# Shaping a minibinder against dimethyladenosine transferase

The target is a dimethyladenosine transferase from Gammaproteobacteria, or possibly one domain of it. Its binding site spans several helices and their neighbouring loops, with a hydrophobic patch bordered by polar and charged residues.

Target sequence: MRLIPYKEKPYPVTDIAMLSRITSQAFNQRRKTLRNSLGGLLTAEDMLALDIDPTARAENISVEQYCKVANWLSSQQQHAE

Starting binder, 73 residues: SEDEVEKFIDLLAFIATLKLEEAGKPFDKDEVKKFLEEIVKEVAEEDDDDDDDDGFYDKVVKAAEAYIKKLAQ

Computed backbone of the complex, before any changes:
């Protein structure tokens, strides 16, 4: 499905601060792959388990995928560093 | 380039709506998105003399965070 049906999908977000943190970090280093820009927060193996391509760049990831990362990180007992 | 900026604006708008909903503040999603687009234009104009690609999105994020904090107060 290539059409975005309407507004942003309502994906549950359990930690808005984490979502804001990971998106800011990824886009601030947009020339790097997610493996490098978010490598301090999760591994490439973690990204693959979430169905996220660690070789992608920040703009290649959907809002829903960012939400999945943030929720997963929050569920890992909120270890930000 | 335009796709990158559009994606970034969409993501910022989504985060802004979440923060404003958490604060219990009324907002119009279209107005928030339009204001974020204005921030991008202003930062692009301010960066005209600097060829620093890494600084552009960082400046947009900081300005957007300030805007959202203002609305959430």
């Amino acid at each position: 499905m290539r059409l975005i049906p309407y507004k942003e999908k309502p994906y549950p977000v359990t930690d808005i601060a984490m979502l804001s943190r990971i998106t800011s970090q990824a886009f601030n280093q947009r020339r790097k792959t997610l493996r490098n820009s978010l490598g301090g927060l999760l591994t490439a193996e973690d990204m693959l388990a979430l169905d996220i391509d660690p070789t992608a760049r920040a703009e290649n990831i959907s809002v829903e995928q960012y939400c999945k990362v943030a929720n997963w990180l929050s569920s890992q007992q909120q270890h930000a560093e | 380039s335009e796709d990158e900026v559009e994606k970034f604006i969409d993501l910022l708008a989504f985060i802004a709506t979440l923060k404003l909903e958490e604060a219990g503040k009324p907002f119009d999603k279209d107005e928030v998105k339009k204001f974020l687009e204005e921030i991008v234009k202003e930062v692009a104009e301010e960066d005209d003399d600097d060829d620093d690609d890494d600084g552009f999105y960082d400046k947009v994020v900081k300005a957007a965070e300030a805007y959202i904090k203002k609305l959430a107060q």

Binder helix 1 lies across target I16, L19, T23, F27, V63 and Y66, while helix 3 reaches the target loop carrying R30 and R31. All structures and binding effects here are computed, not measured. Each design mutates the reference, meaning the best binder so far, and mutations always belong to the binder.

## The edges of helices 1 and 3

Problem: What do E4A and F14V in helix 1 do together with D54E in helix 3?

Solution: They are predicted to boost binding, and this design becomes the reference. Binder A4 still rests against target E59, without the like-charge repulsion of E4. The smaller V14 gives up snug contact with target V13, L19, V63 and C67, while E54 settles against target N28. Binder K7 and F8 gain contact with target F27 and T23, respectively. Charge relief may contribute, but no mutation can be credited alone.

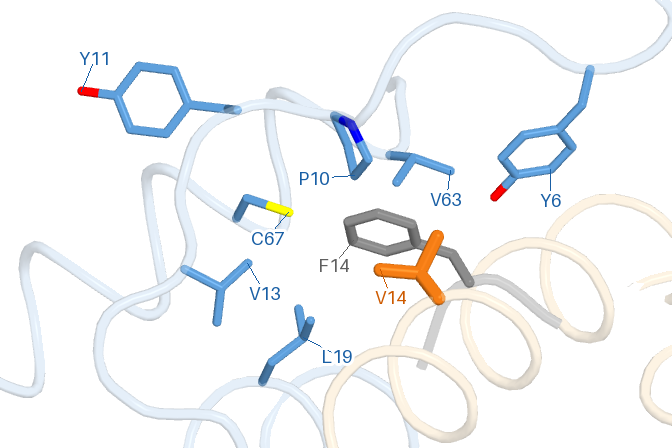
F14V is shown with target V13, L19, V63 and C67, with the old side chain gray, the new one orange and target residues blue. The close-ups each come from a single predicted structure, whose polar contacts are dashed; a bond that most other predictions lack is treated as absent in the text.

Problem: How does the binder fare with E21D in helix 1 and D58G in helix 3?

Solution: It is a poorer predicted binder, so the reference stands. Position 21 loses a faint contact with target K9, and position 58 its backbone hydrogen bond to target N28. The binder shifts, taking its Y57 off target F27 and R30. Flexible glycine may loosen helix 3.

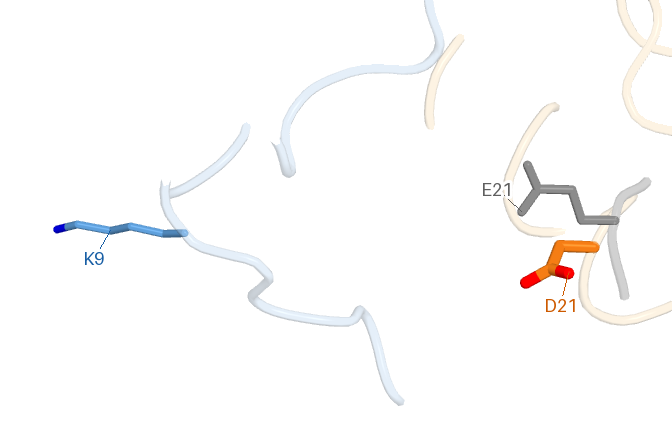
E21D appears beside target K9.

Problem: What follows from K29S in helix 2 and E54H in helix 3?

Solution: The pair is predicted to be harmless, but is not kept. Neither residue at position 29 steadily touches the target. H54 drops the contact E54 makes with target N28, which suggests that this contact is dispensable.

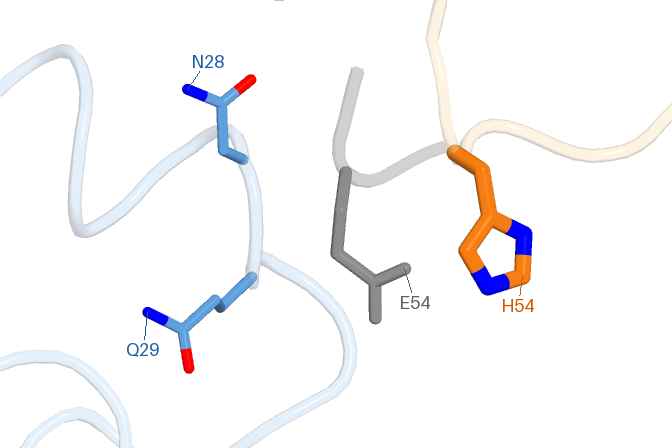
E54H is shown with target N28 and Q29.

## Helix 1 and the hydrophobic patch

Problem: What happens when K7Y in helix 1 joins D53E and E54I in helix 3?

Solution: The design is predicted to bind more weakly and is set aside. Y7 adds contact with target V63, trading a hydrogen bond to the target's E59 backbone for one to the V63 backbone. Position 53 yields its salt bridge with target R30 to binder D52, and I54 only grazes target N28. The cost could lie in either helix.

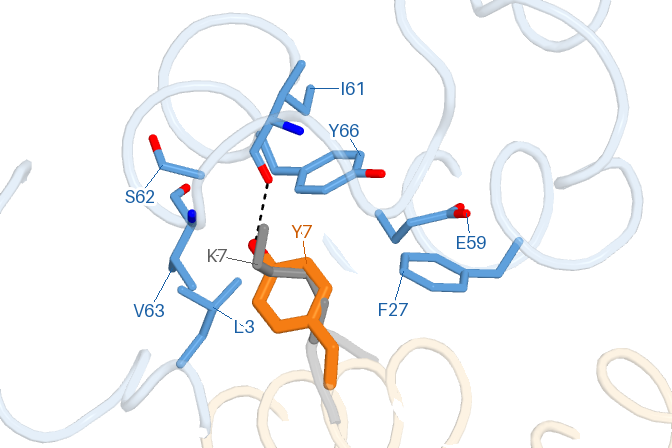
K7Y sits among target F27, E59, I61 and V63.

Problem: What is the effect of L11G and E22P in helix 1, plus K29P?

Solution: They are predicted to be very harmful and are dropped. Binder L11 normally nestles among target T23, F27, V63 and Y66, while E22 brushes target I16. The mutant cannot be placed reliably, so its contacts are unknown. Glycine removes a central hydrophobic side chain, and the prolines probably disrupt their helices.

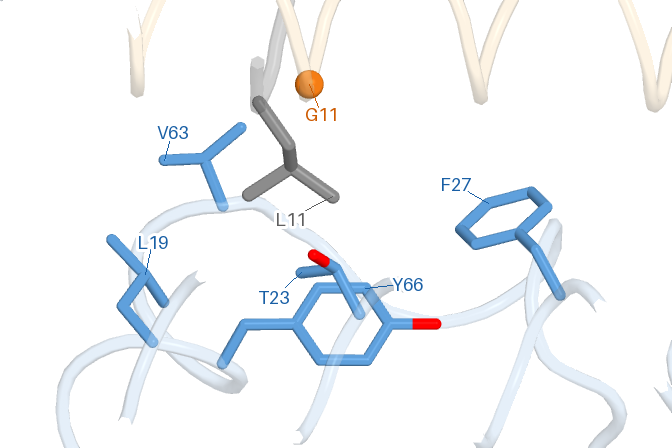
L11G is shown with target T23, F27, V63 and Y66.

Problem: What about E21S and D58N, on either side of the patch?

Solution: Predicted binding is about the same, and the reference stays. S21 loses the light touch on target K9, while N58 still hydrogen-bonds to target N28. The negative charges at these binder positions therefore seem unnecessary.

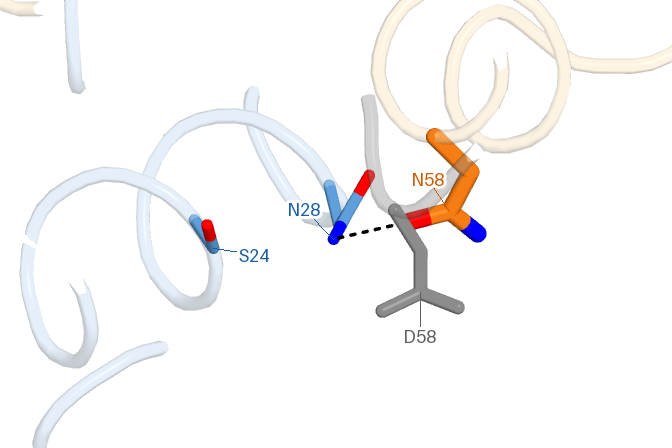
D58N appears with target S24 and N28.

Problem: How do I15Y in helix 1, K29I and D53E affect the design?

Solution: Together they are predicted to diminish binding, so the design is discarded. Binder I15 lies against target L19 and S20, whereas Y15 meets target I16 and S20. I29 gains contact with target Y6, and E53 keeps the salt bridge to target R30. A bulky ring may fit the space beside target L19 less well than isoleucine.

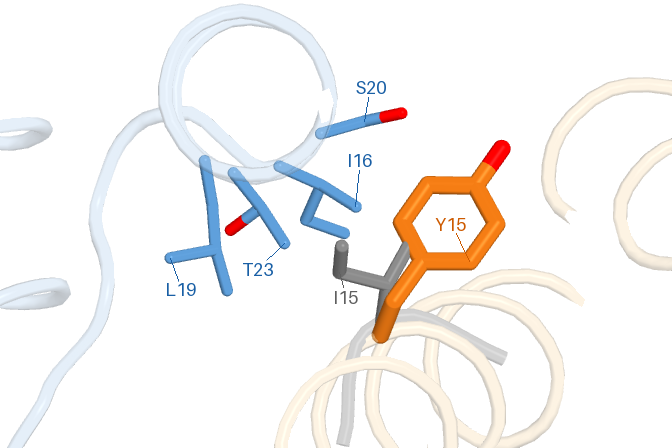
I15Y is shown with target I16, L19, S20 and T23.

Problem: What results from L11N in helix 1 and Y57L in helix 3?

Solution: This is a far poorer predicted binder, and the reference is retained. No dependable binding arrangement emerges. Asparagine puts a polar amide where leucine meets hydrophobic target F27 and V63. Y57L removes the ring that lies against target F27, N28 and R30. Either loss could be responsible.

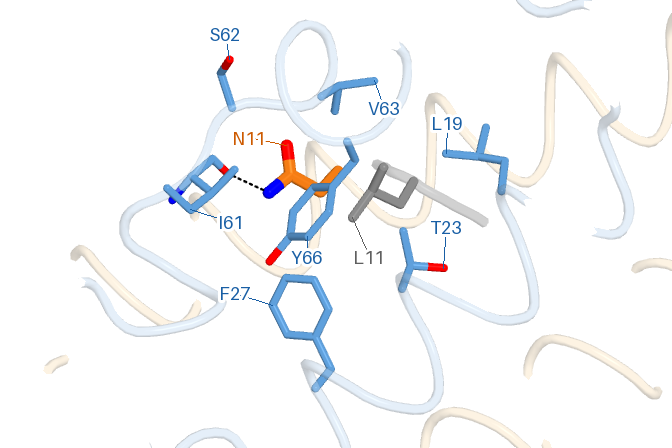
L11N faces target T23, F27, V63 and Y66.

Problem: What do I15F, E21Q and E22L, all in helix 1, change?

Solution: They are predicted to diminish binding sharply and are not adopted. The reference uses these positions to contact target L19 and S20 and to skim K9 and I16, but the mutant's placement is too uncertain for comparison. As with tyrosine, a ring at position 15 may crowd the interface, although the other mutations could contribute.

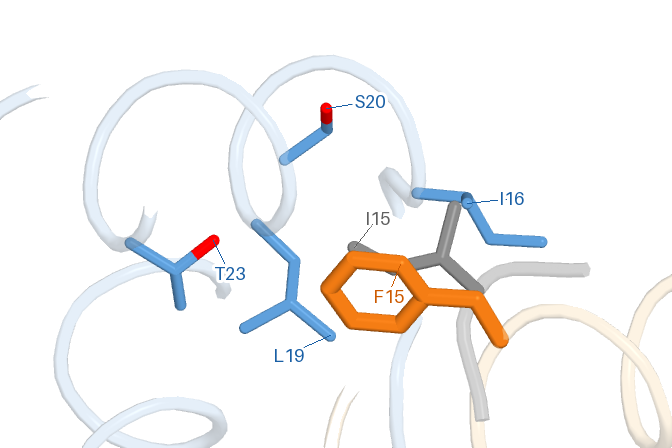
I15F appears with target I16, L19, S20 and T23.

## The polar rim and outlying positions

Problem: How does K29I in helix 2 combine with V61D in helix 3?

Solution: The pair is predicted to be helpful, and both mutations enter the reference. V61 only skims target S20 and S24, whereas D61 hydrogen-bonds to S24. I29 makes a glancing contact with target P5. A carboxylate suits a serine hydroxyl, which may explain the gain, though the mutations are not tested separately.

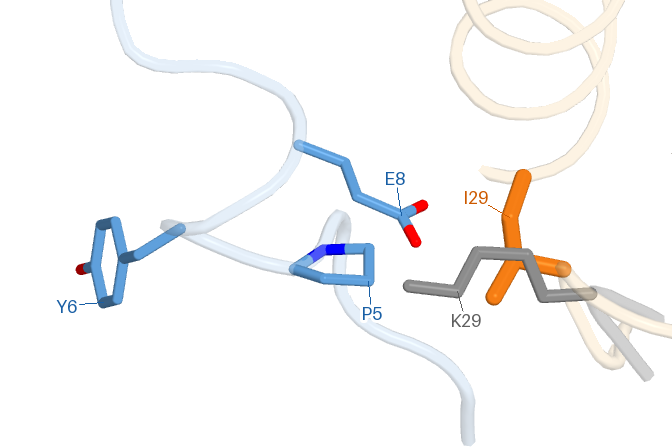
K29I is shown near target P5, Y6 and E8.

Problem: What comes of D28T in a loop and Y67F in helix 3?

Solution: The design is predicted to bind more tightly and becomes the reference. Neither position steadily contacts the target, before or after. Binder E22 now rests against target I16, but the contacts do not clearly explain the gain.

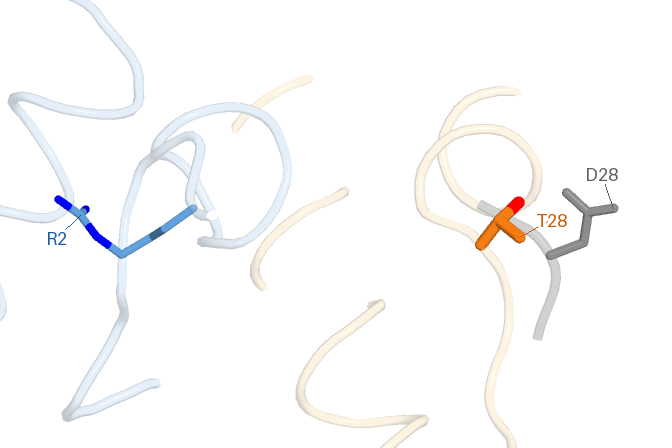
D28T appears with target R2.

Problem: What happens with A4Y and K19Y, toward opposite ends of helix 1?

Solution: They are predicted to be harmful and are left behind. Y4 keeps alanine's contacts with target R30 and E59, adds target F27 and A58, and hydrogen-bonds to the F27 backbone. However, binder Y57 leaves target F27 and R30, D53 loses its salt bridge to target R31, and Y19 loosens contact with target I16. The ring at position 4 may displace helix 3.

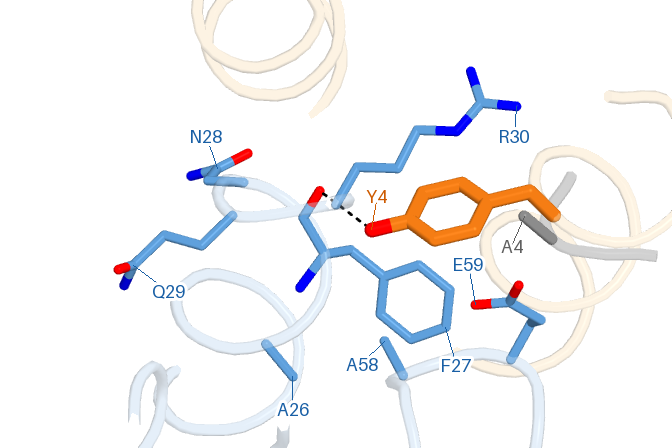
A4Y sits among target F27, R30, A58 and E59.

Problem: How does the design respond to D53E and D61T in helix 3?

Solution: Predicted binding hardly moves, so the reference holds. E53 keeps the salt bridge to target R30 but not R31, and T61 loses the hydrogen bond to target S24. Neither lost interaction appears essential, which cautions against crediting the earlier gain to that hydrogen bond alone.

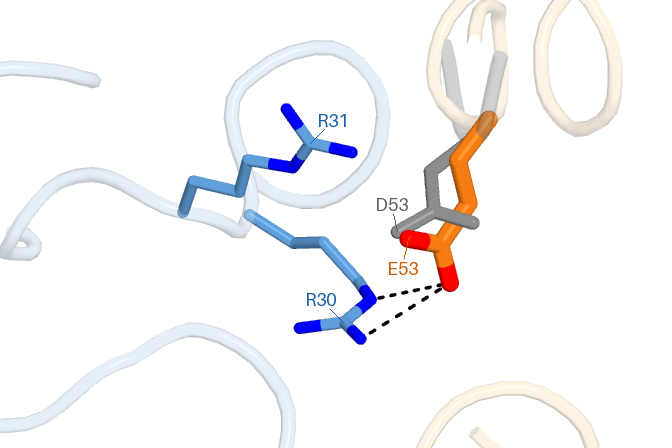
D53E is shown with target R30 and R31.

## Around target F27

Problem: What is the effect of K7I in helix 1 with E54D in helix 3?

Solution: These mutations are predicted to be harmless, though they are not carried forward. I7 still touches target F27 but lacks lysine's hydrogen bonds to the target backbone at E59 and I61. D54 stays against target N28, and binder D53 loses its bridge to target R31. The lysine's hydrogen bonds seem optional.

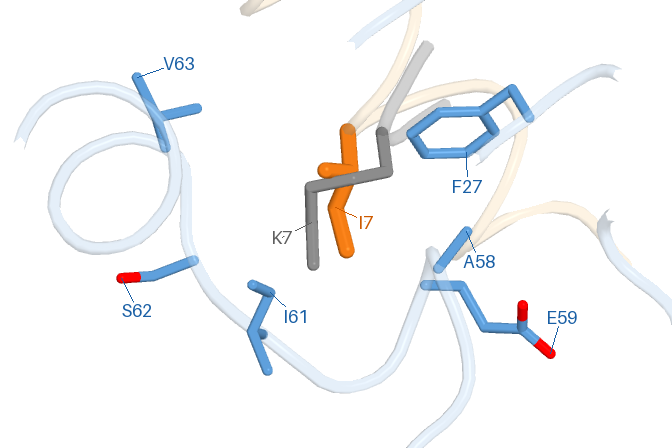
K7I appears with target F27, E59 and I61.

Problem: What follows from K7R, F8W and E22I in helix 1?

Solution: The result is a poorer predicted binder, leaving the reference in place. R7 and I22 preserve their predecessors' contacts, and W8 adds target S24 to T23 and F27. Binder D53 loses its bridge to target R31, but other designs tolerate that. Tryptophan may be too bulky, though the contacts give no clear cause.

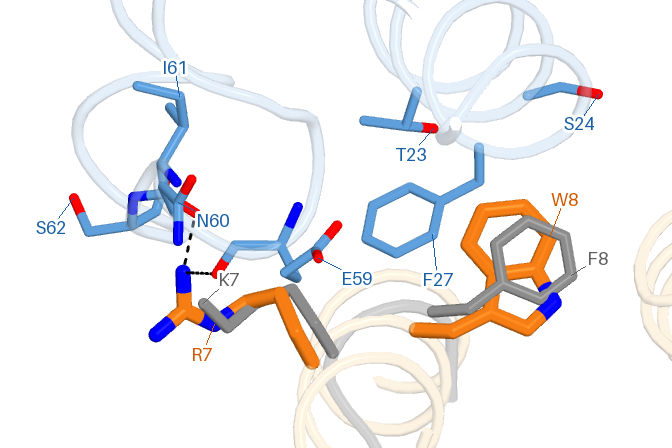
K7R and F8W are shown with target T23, S24, F27, E59 and I61.

Problem: What do A4R and K7E do near the start of helix 1?

Solution: They leave predicted binding about level and are not retained. R4 forms a salt bridge with target E59 and hydrogen-bonds to the target backbone at A26 and F27. E7 stays against target F27 but loses lysine's hydrogen bonds. Target R30 loses its bridge to binder D53 and its contact with binder Y57, which gains target N28. Gains and losses may cancel.

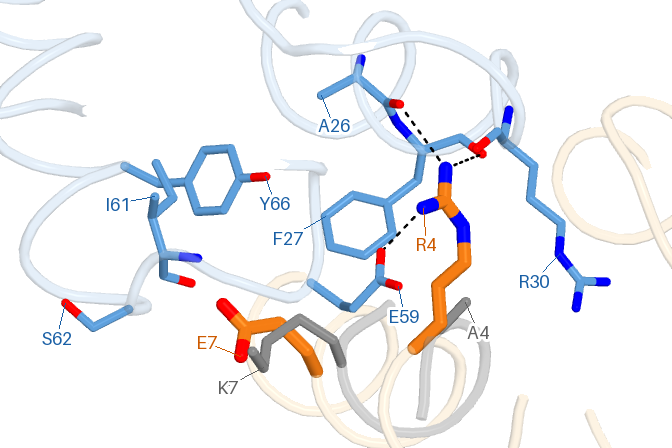
K7E and A4R appear with target A26, F27, R30 and E59.

Problem: How do I29F in helix 2 and Y57D and D61S in helix 3 fare?

Solution: This design is predicted to bind more weakly, so the reference remains. D57 forms a salt bridge with target R30 but gives up tyrosine's contact with target F27. S61 loses the hydrogen bond to target S24, and position 29 still makes no lasting contact. Since a design with T61 tolerates losing that bond, the missing ring is the likelier cause.

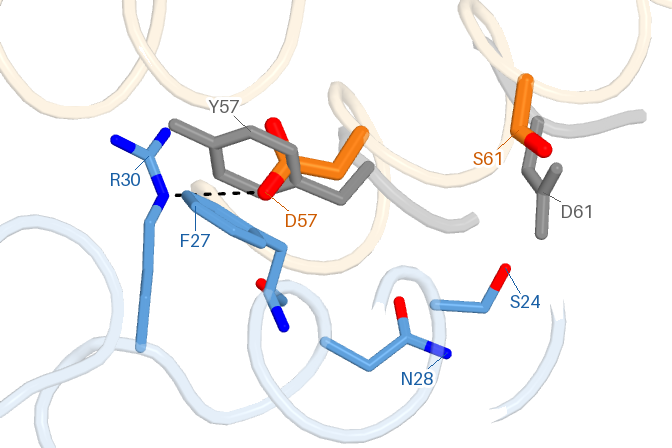
Y57D and D61S are shown with target S24, F27, N28 and R30.

Problem: What results from L11P in helix 1 and D53R in helix 3?

Solution: The pair is predicted to be severely harmful and is dropped. The binder has no trustworthy placement on the target. Proline removes the leucine that sits among target T23, F27, V63 and Y66, and may kink the helix. R53 puts a positive charge where aspartate pairs with target R30 and R31, probably causing repulsion.

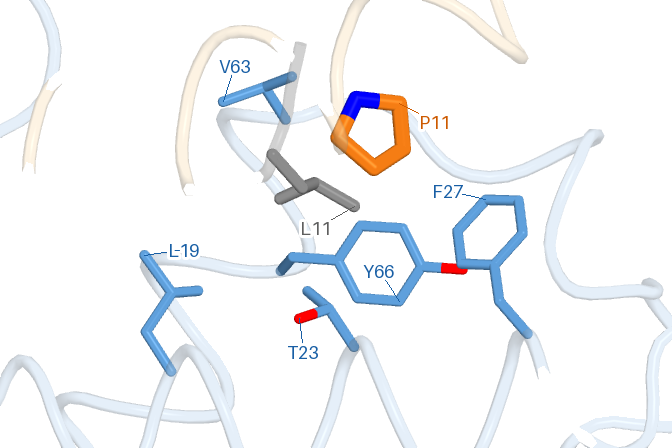
L11P faces target T23, F27, V63 and Y66.

## The whole interface

The best design carries E4A, F14V, D28T, K29I, D54E, V61D and Y67F. It is a far better predicted binder than the start, and its interface is modelled with confidence.

Final sequence: SEDAVEKFIDLLAVIATLKLEEAGKPFTIDEVKKFLEEIVKEVAEEDDDDDDDEGFYDKVDKAAEAFIKKLAQ

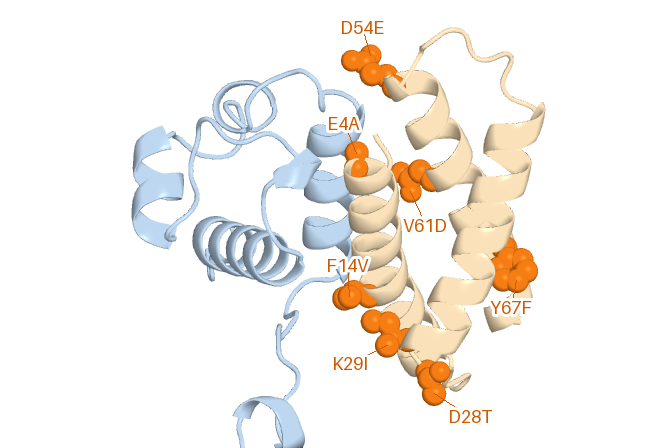
The final complex shows the target in pale blue, the binder in pale orange and the side chains that differ from the start as orange spheres.

The predictions favor an unbroken helix 1 with a hydrophobic face. Binder L11 sits at its centre, with F8 against target T23 and F27, I15 against target L19 and S20, and L18 against target V13 and I16. Leucine appears to suit position 11, and a branched aliphatic side chain position 15. On helix 3, they favor aromatic Y57 against target F27 and an acidic residue at 53 near target R30.

The rim looks more permissive. Alanine suits binder position 4 beside target E59, a small polar residue suits 61 beside target S24, and positions 7 and 54 accept several side chains. Because every design combines mutations, individual blame remains an inference. With that caution, the predictions disfavor proline or glycine in the helices, a polar residue at 11, a positive charge at 53, loss of the ring at 57, and bulkier aromatic side chains at 4, 7, 8 or 15.